# Designing a minibinder against a Chloroflexota anti-sigma factor antagonist

Target, an anti-sigma factor antagonist from Chloroflexota: MMIETIHLKRCDLLTVKGRFDSNTSPDLEKALRASMDAGVYRIVLDMEGVEFFGSAAIRVLIATYKECRRWNRGDVLLARVPERIQRVFDIAGIAPLVKMYDDPVVAVGSF

Starting binder: SSFFELFFELDDEELFLYFQVFADIFDAIADDEEFLEELEKAIKKSFEAVEKVLRKYKPDISDEVIELWKIRYDAER

Structure prediction before any mutation:
């Protein structure tokens, strides 16, 4: 499991890889919290390398999404969501909430 | 008002409980293509089909979780 944060002019880009279960999702939560604690509420999550994204990780994503959208200060955008994970998001009921992009550069540019 | 707008109204404890109730199912379909595919097909058919798939892949699933899924299923229709 790997998380890399790149601080861009208008947002943070988080590249995430591996498995995000109940044991590893706290690390994802910490990385997202670090961006928000630094005053960055515009976040792109590049998910191409994700092998597993379970219920704990989805909860972290939604909690962060809510926080970033408070007072219209930002958003959480997803890029390169693997097809199977997108299907899980559909069943979990979260797909309509979070914008998904094929290209992380396009997601960054939408900010 | 869609079910998804409700996520903004949930506090942290309520959000945790929502994902905890369905955690085993969401985690299982994230790792099991057959379960995922069968559940997708069942959702398009009926709740009876959904219940059959859930009990097939999660034979220890409680009647309470099945009932909560039905409430969600009906609300999303």

All structures and binding changes here come from computer prediction, not from measurement.

## Trial 1: A28G and D31E

If A28G and D31E are applied to the starting binder, predicted binding goes up. Both sit in helix 2, where position 28 makes no lasting target contact before or after. E31 keeps the salt bridge to target R19 and the contact with target F52, and adds a backbone hydrogen bond to target R84. Binder F19 also gains a backbone hydrogen bond to target S55, while binder D27 loses its bond to that serine's side chain and binder F8 leaves target R69.

The longer acid may let the helix settle better, though neither replacement is tested alone. Both carry forward into the template, the best design so far and the basis for each comparison.

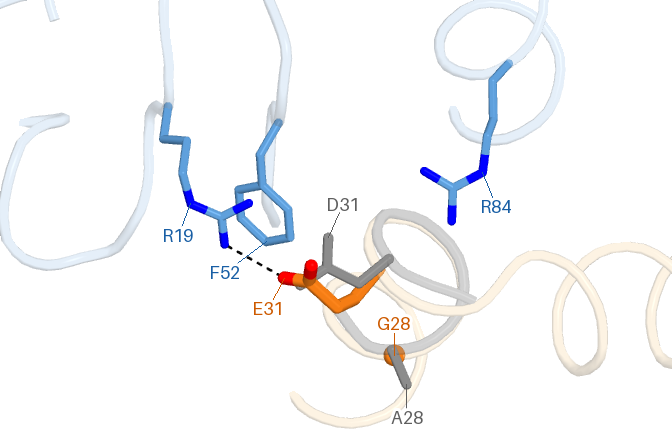
D31E and A28G with target R19, F52 and R84, showing old side chains in gray, new ones in orange and target residues in blue. Only one of the repeated predictions is pictured each time, with dashes for its possible hydrogen bonds; the text follows the consensus of the predictions, so the two can differ.

## Trial 2: D32E and I43D

With D32E and I43D, the binder is predicted to grip the target far worse, and no reliable complex emerges. In the template, binder D32 is a loop residue that only grazes target R84, while I43 in helix 3 rests against target I91. A charge beside that hydrophobic side chain is plausibly costly, but the loop replacement may contribute. Both are dropped.

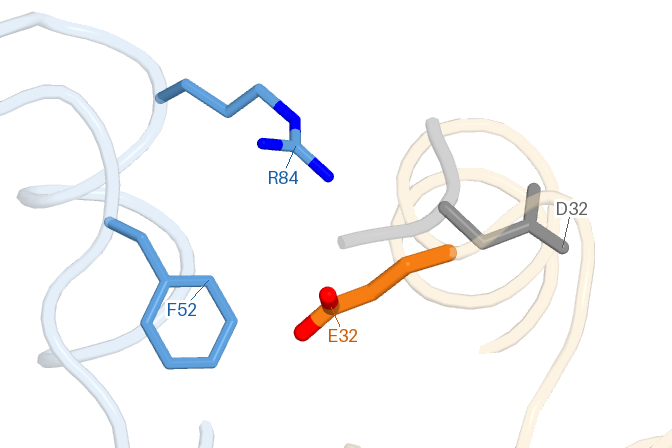
D32E near target F52 and R84, with the variant superimposed on the template's pose.

## Trial 3: F7Q and D32E

All told, the F7Q and D32E variant is expected to bind much more weakly, with its position on the target uncertain. F7 in binder helix 1 lies against target I94 and L97, a nonpolar patch that glutamine probably covers poorly. However, D32E is shared with the previous trial and could explain both losses. The template stands.

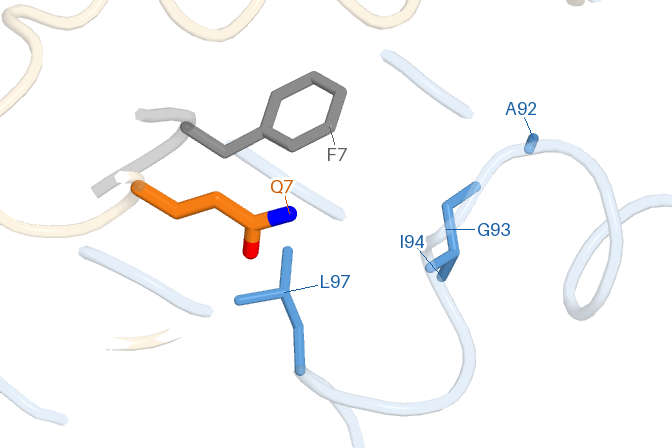
F7Q beside target A92, G93, I94 and L97.

## Trial 4: I29V and D32A

If I29V and D32A are made, computed binding falls sharply and the binder has no dependable placement. I29 in binder helix 2 touches target V88 and I91 and hydrogen-bonds through its backbone to target R84. Valine, one carbon smaller, may fall short of those hydrophobic partners, while alanine removes the binder loop's charge. The effects cannot be separated, and neither replacement is kept.

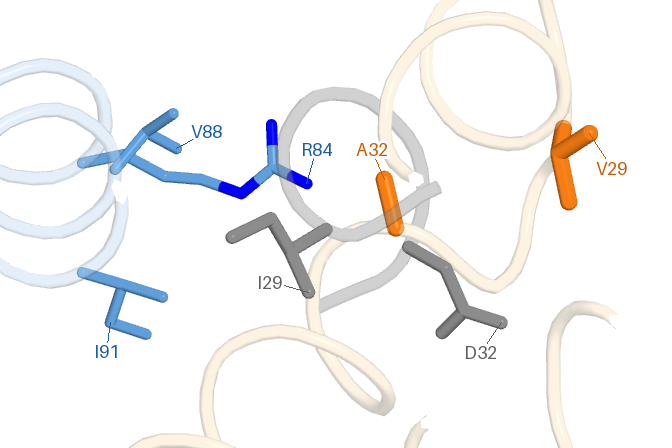
I29V and D32A with target R84, V88 and I91, the variant overlaid on the template's pose.

## Trial 5: L15E and L36Y

With L15E and L36Y, the modelled grip is much worse, leaving no trustworthy arrangement to inspect. L15 in binder helix 2 meets target I62 and K66, and L36 in helix 3 lies along target R84 and R87. Leucine can nestle against the hydrocarbon stems of basic residues, a fit that charged glutamate or bulky tyrosine may spoil. The template is unchanged.

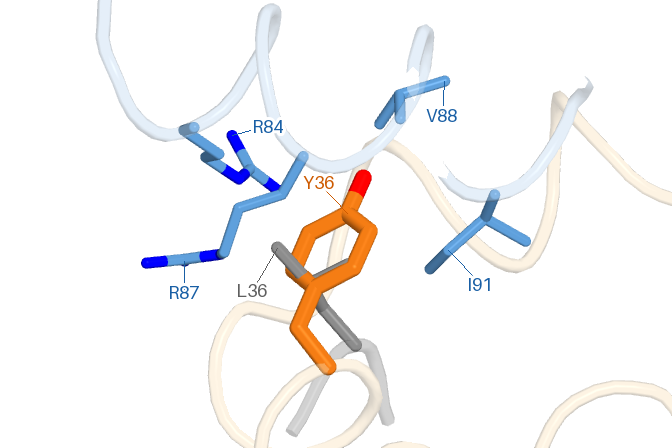
L36Y among target R84, R87, V88 and I91.

## Trial 6: F8L and D32N

All told, the F8L and D32N variant is predicted to bind more strongly. In helix 1, binder F8 offers a backbone hydrogen bond to target K66, whereas L8 instead makes hydrophobic contact with target L97. N32 brushes target R84 just as the aspartate does.

The new leucine contact is a plausible source of the gain, although a loop effect from asparagine remains possible. Evidently position 32 need not be charged. Both replacements join the template.

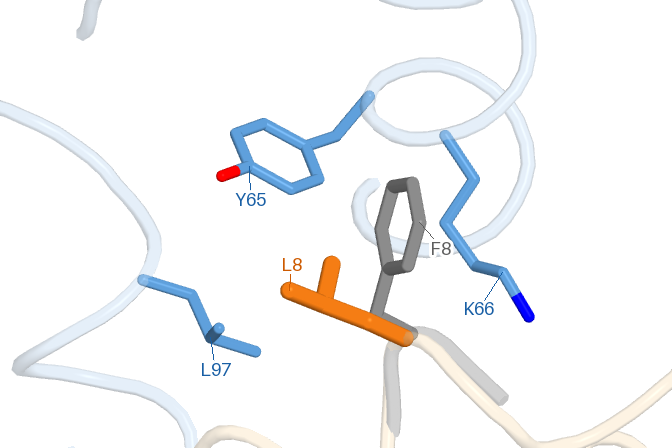
F8L with target Y65, K66 and L97.

## Trial 7: F7S and I43T

If F7S and I43T are applied, expected binding drops steeply and the docking becomes unreliable. Binder F7 now covers target G93, I94 and L97, with a backbone hydrogen bond to target K66, and binder I43 still meets target I91. Each replacement puts a smaller, polar side chain at a hydrophobic contact. This echoes F7Q and I43D, this time with position 32 untouched. Both are discarded.

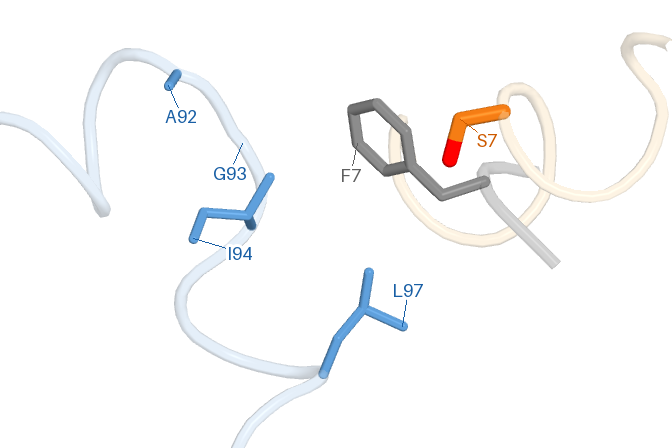
F7S near target A92, G93, I94 and L97, with the variant placed on the template's pose.

## Trial 8: F16R and A23S

With F16R and A23S, the predicted grip is about the same. Both lie in binder helix 2. R16 leans on target R59 as the phenylalanine does, despite bringing like charges together, and position 23 still only skims target S55. Binder F7 loses target G93, and binder Y18 loses its hydrogen bond to the backbone of target A92. Arginine's long stem may stand in for the ring, but the template stays.

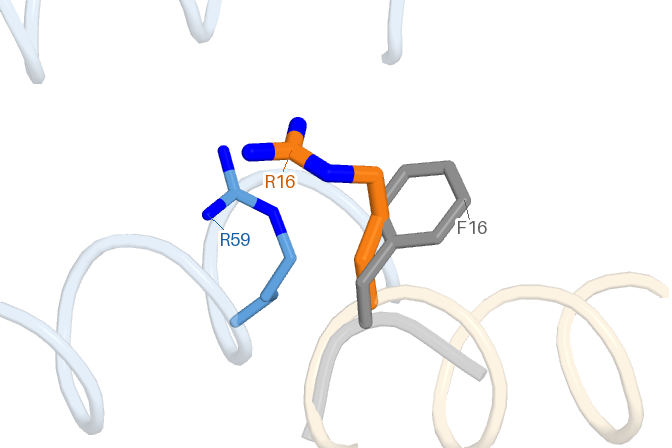
F16R next to target R59.

## Trial 9: I29V and R72Q

All told, the I29V and R72Q variant is computed to bind far more weakly, without a credible bound arrangement. R72 in binder helix 5 hydrogen-bonds to the backbone of target I91 and touches target A92, and the shorter glutamine may not reach. Yet I29V again trims the side chain facing target V88 and I91, so the importance of R72 remains uncertain. Neither carries forward.

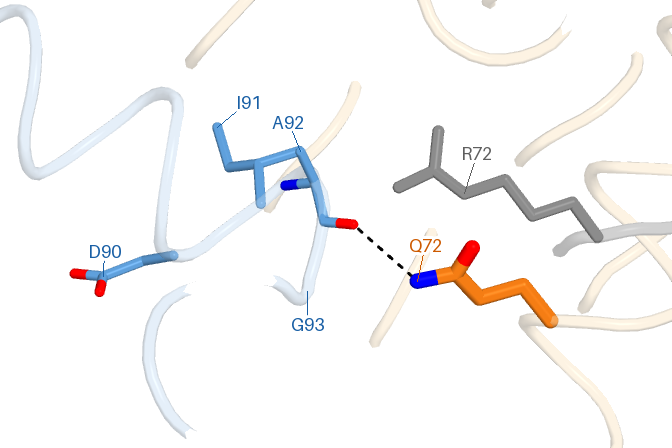
R72Q with target D90, I91, A92 and G93.

## Trial 10: N32H and L36A

If N32H and L36A are introduced, modelled binding goes down substantially. Binder H32 remains at the fringe of target R84. Binder L36 spans target R87 and V88, but alanine reaches only R87.

Nearby, binder I29 loses its backbone hydrogen bond to target R84. Binder E37 gains a salt bridge to target R87, while binder E40 comes close to the like-charged target D90. Lost bulk at position 36 may unsettle helix 3, though histidine could share responsibility. The template is retained.

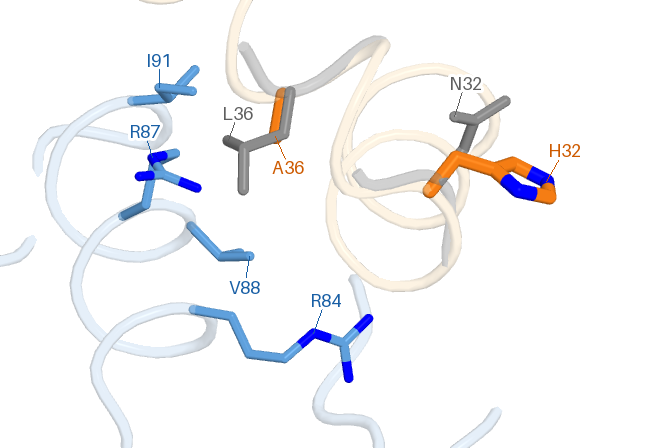
L36A and N32H with target R84, R87, V88 and I91.

## Trial 11: F4P and I29V

With F4P and I29V, the binder is expected to hold the target much less well. In binder helix 1, position 4 shifts from target G93 and P96 to P96 and L97. Binder V29 keeps no stable target contact, giving up V88, I91 and the hydrogen bond to R84. Binder F7 also loses target K66, G93 and I94, and new aromatic contacts from helix 2 do not compensate.

Every variant carrying I29V has fared badly, suggesting that isoleucine's extra reach matters. Both replacements are set aside.

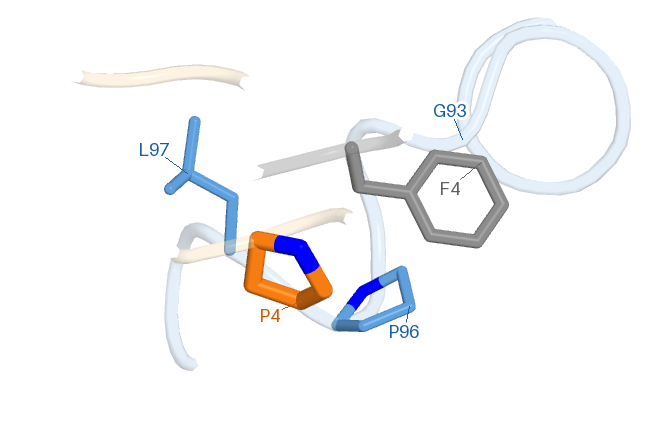
F4P against target G93, P96 and L97.

## Trial 12: F4P and F7Y

All told, the F4P and F7Y variant shows no real difference in predicted binding. Binder P4 again meets target P96 and L97. Binder Y7 keeps target I94, L97 and the backbone bond to K66, trades G93 for I62, and hydrogen-bonds to the backbone of target A92. Binder R72 also bonds there, while binder Y18 lets go.

Unlike glutamine and serine, tyrosine preserves the ring, which probably explains its tolerance. Proline's acceptance here points further toward I29V as the previous trial's problem. The template remains.

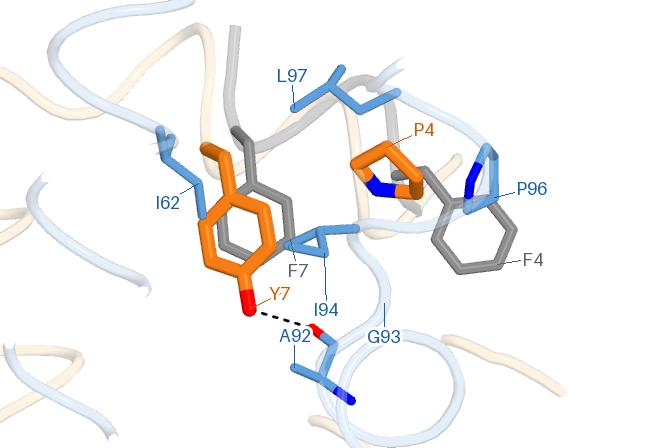
F7Y and F4P with target I62, A92, G93, I94, P96 and L97.

## Trial 13: L8Y and L36M

If L8Y and L36M are applied, computed binding declines severely and the complex cannot be placed with confidence. Binder L8 contacts target L97, and binder L36 contacts target R87 and V88. Tyrosine may be too large for the first site, or flexible methionine a poor match for the second. Leucine's shape may matter at position 36, although every replacement there has had a partner. Neither is adopted.

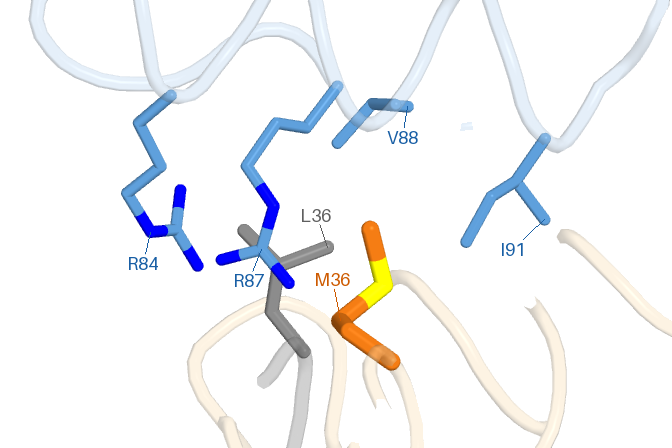
L36M beside target R84, R87, V88 and I91.

## Trial 14: F4L and F16K

With F4L and F16K, the modelled grip is essentially unchanged. Binder position 4 moves from target G93 and P96 to L97, which binder F7 relinquishes. Binder K16 stays against target R59, presumably using its long stem as arginine might. Neither position appears to need an aromatic ring, and the template is kept.

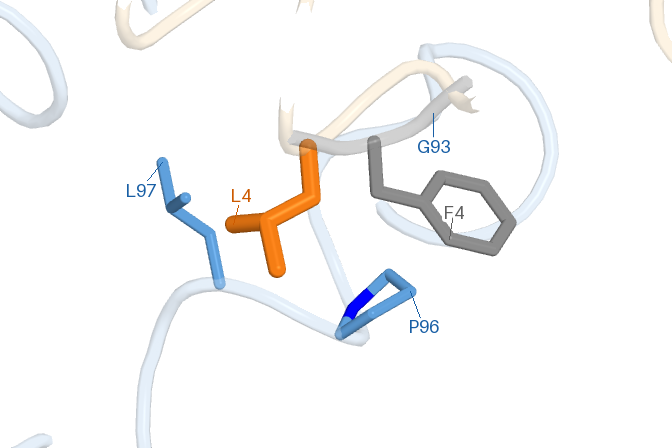
F4L near target G93, P96 and L97.

## Trial 15: Y18F and F26K

All told, the Y18F and F26K variant is predicted to bind considerably more weakly. In binder helix 2, F18 touches target A92 but lacks the hydroxyl that bonds to its backbone. Binder F26 sits against target S55 and A92, whereas K26 finds no lasting partner. Binder F19 shifts from target R59 toward A92 and I94, and binder L15 loses target A63.

Trials 8 and 12 lose the Y18 bond at little cost, making the missing ring at position 26 the likelier cause. Both replacements are dropped.

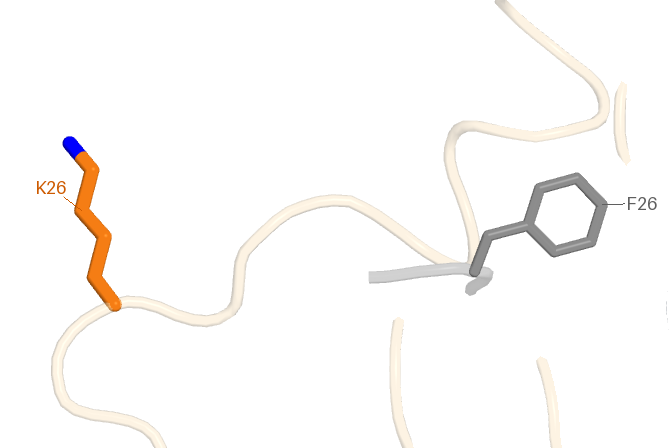
F26K with the template superimposed on the variant's pose and no target residue near enough to draw.

## Trial 16: D27Q and A30M

If D27Q and A30M are made in binder helix 2, expected binding goes far down. Binder D27 touches target F52 and hydrogen-bonds to the backbone of target S55, while Q27 only grazes F52. Binder M30 keeps alanine's contacts with target F52 and R84 and adds target I85 and V88.

More contact is therefore no guarantee of a better prediction. Aspartate may suit the backbone at the start of the target helix, or methionine may crowd the site. The template stands.

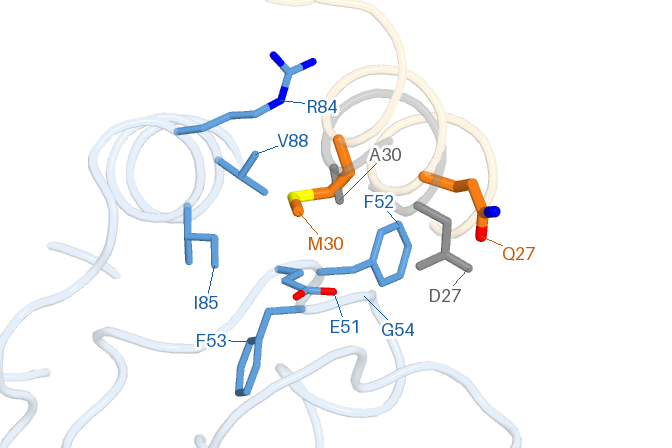
A30M and D27Q with target F52, G54, R84, I85 and V88.

## The resulting design

The best design is the template from trial 6, carrying F8L, A28G, D31E and D32N. It is predicted to bind far more strongly than the starting binder, with a confidently modelled interface.

Final sequence: SSFFELFLELDDEELFLYFQVFADIFDGIAENEEFLEELEKAIKKSFEAVEKVLRKYKPDISDEVIELWKIRYDAER

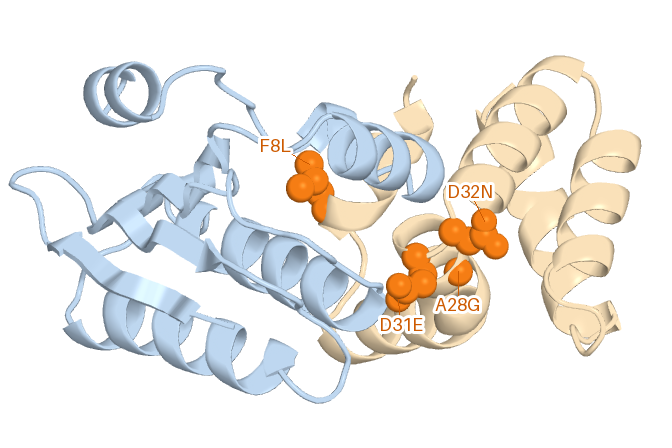
The whole final complex, with the target pale blue, the binder pale orange and side chains that differ from the start as orange spheres.

## What this target wants

The predictions favor hydrophobic coverage of the target surface from V88 to L97, although paired replacements leave individual contributions uncertain. They favor an aromatic ring at binder position 7 and leucine at 8 against target L97, phenylalanine at 26 against target S55 and A92, and isoleucines at 29 and 43 against target I91. Binder L15 and F19 cover the target helix around I62, and binder L36 fits beside target R87 and V88.

Around this core, the favored design pairs binder E31 with target R19, and binder E33 and E40 with target R87. Binder D27 and R72 hydrogen-bond to the target backbone, and a small A30 sits against target F52. Binder positions 4 and 16 appear the most forgiving.

The predictions argue against shortening binder I29, removing the ring at 7 or 26, placing polar residues at 15 or 43, or replacing L36. Changing D27 and A30 together also fares poorly, even though it adds hydrophobic contact.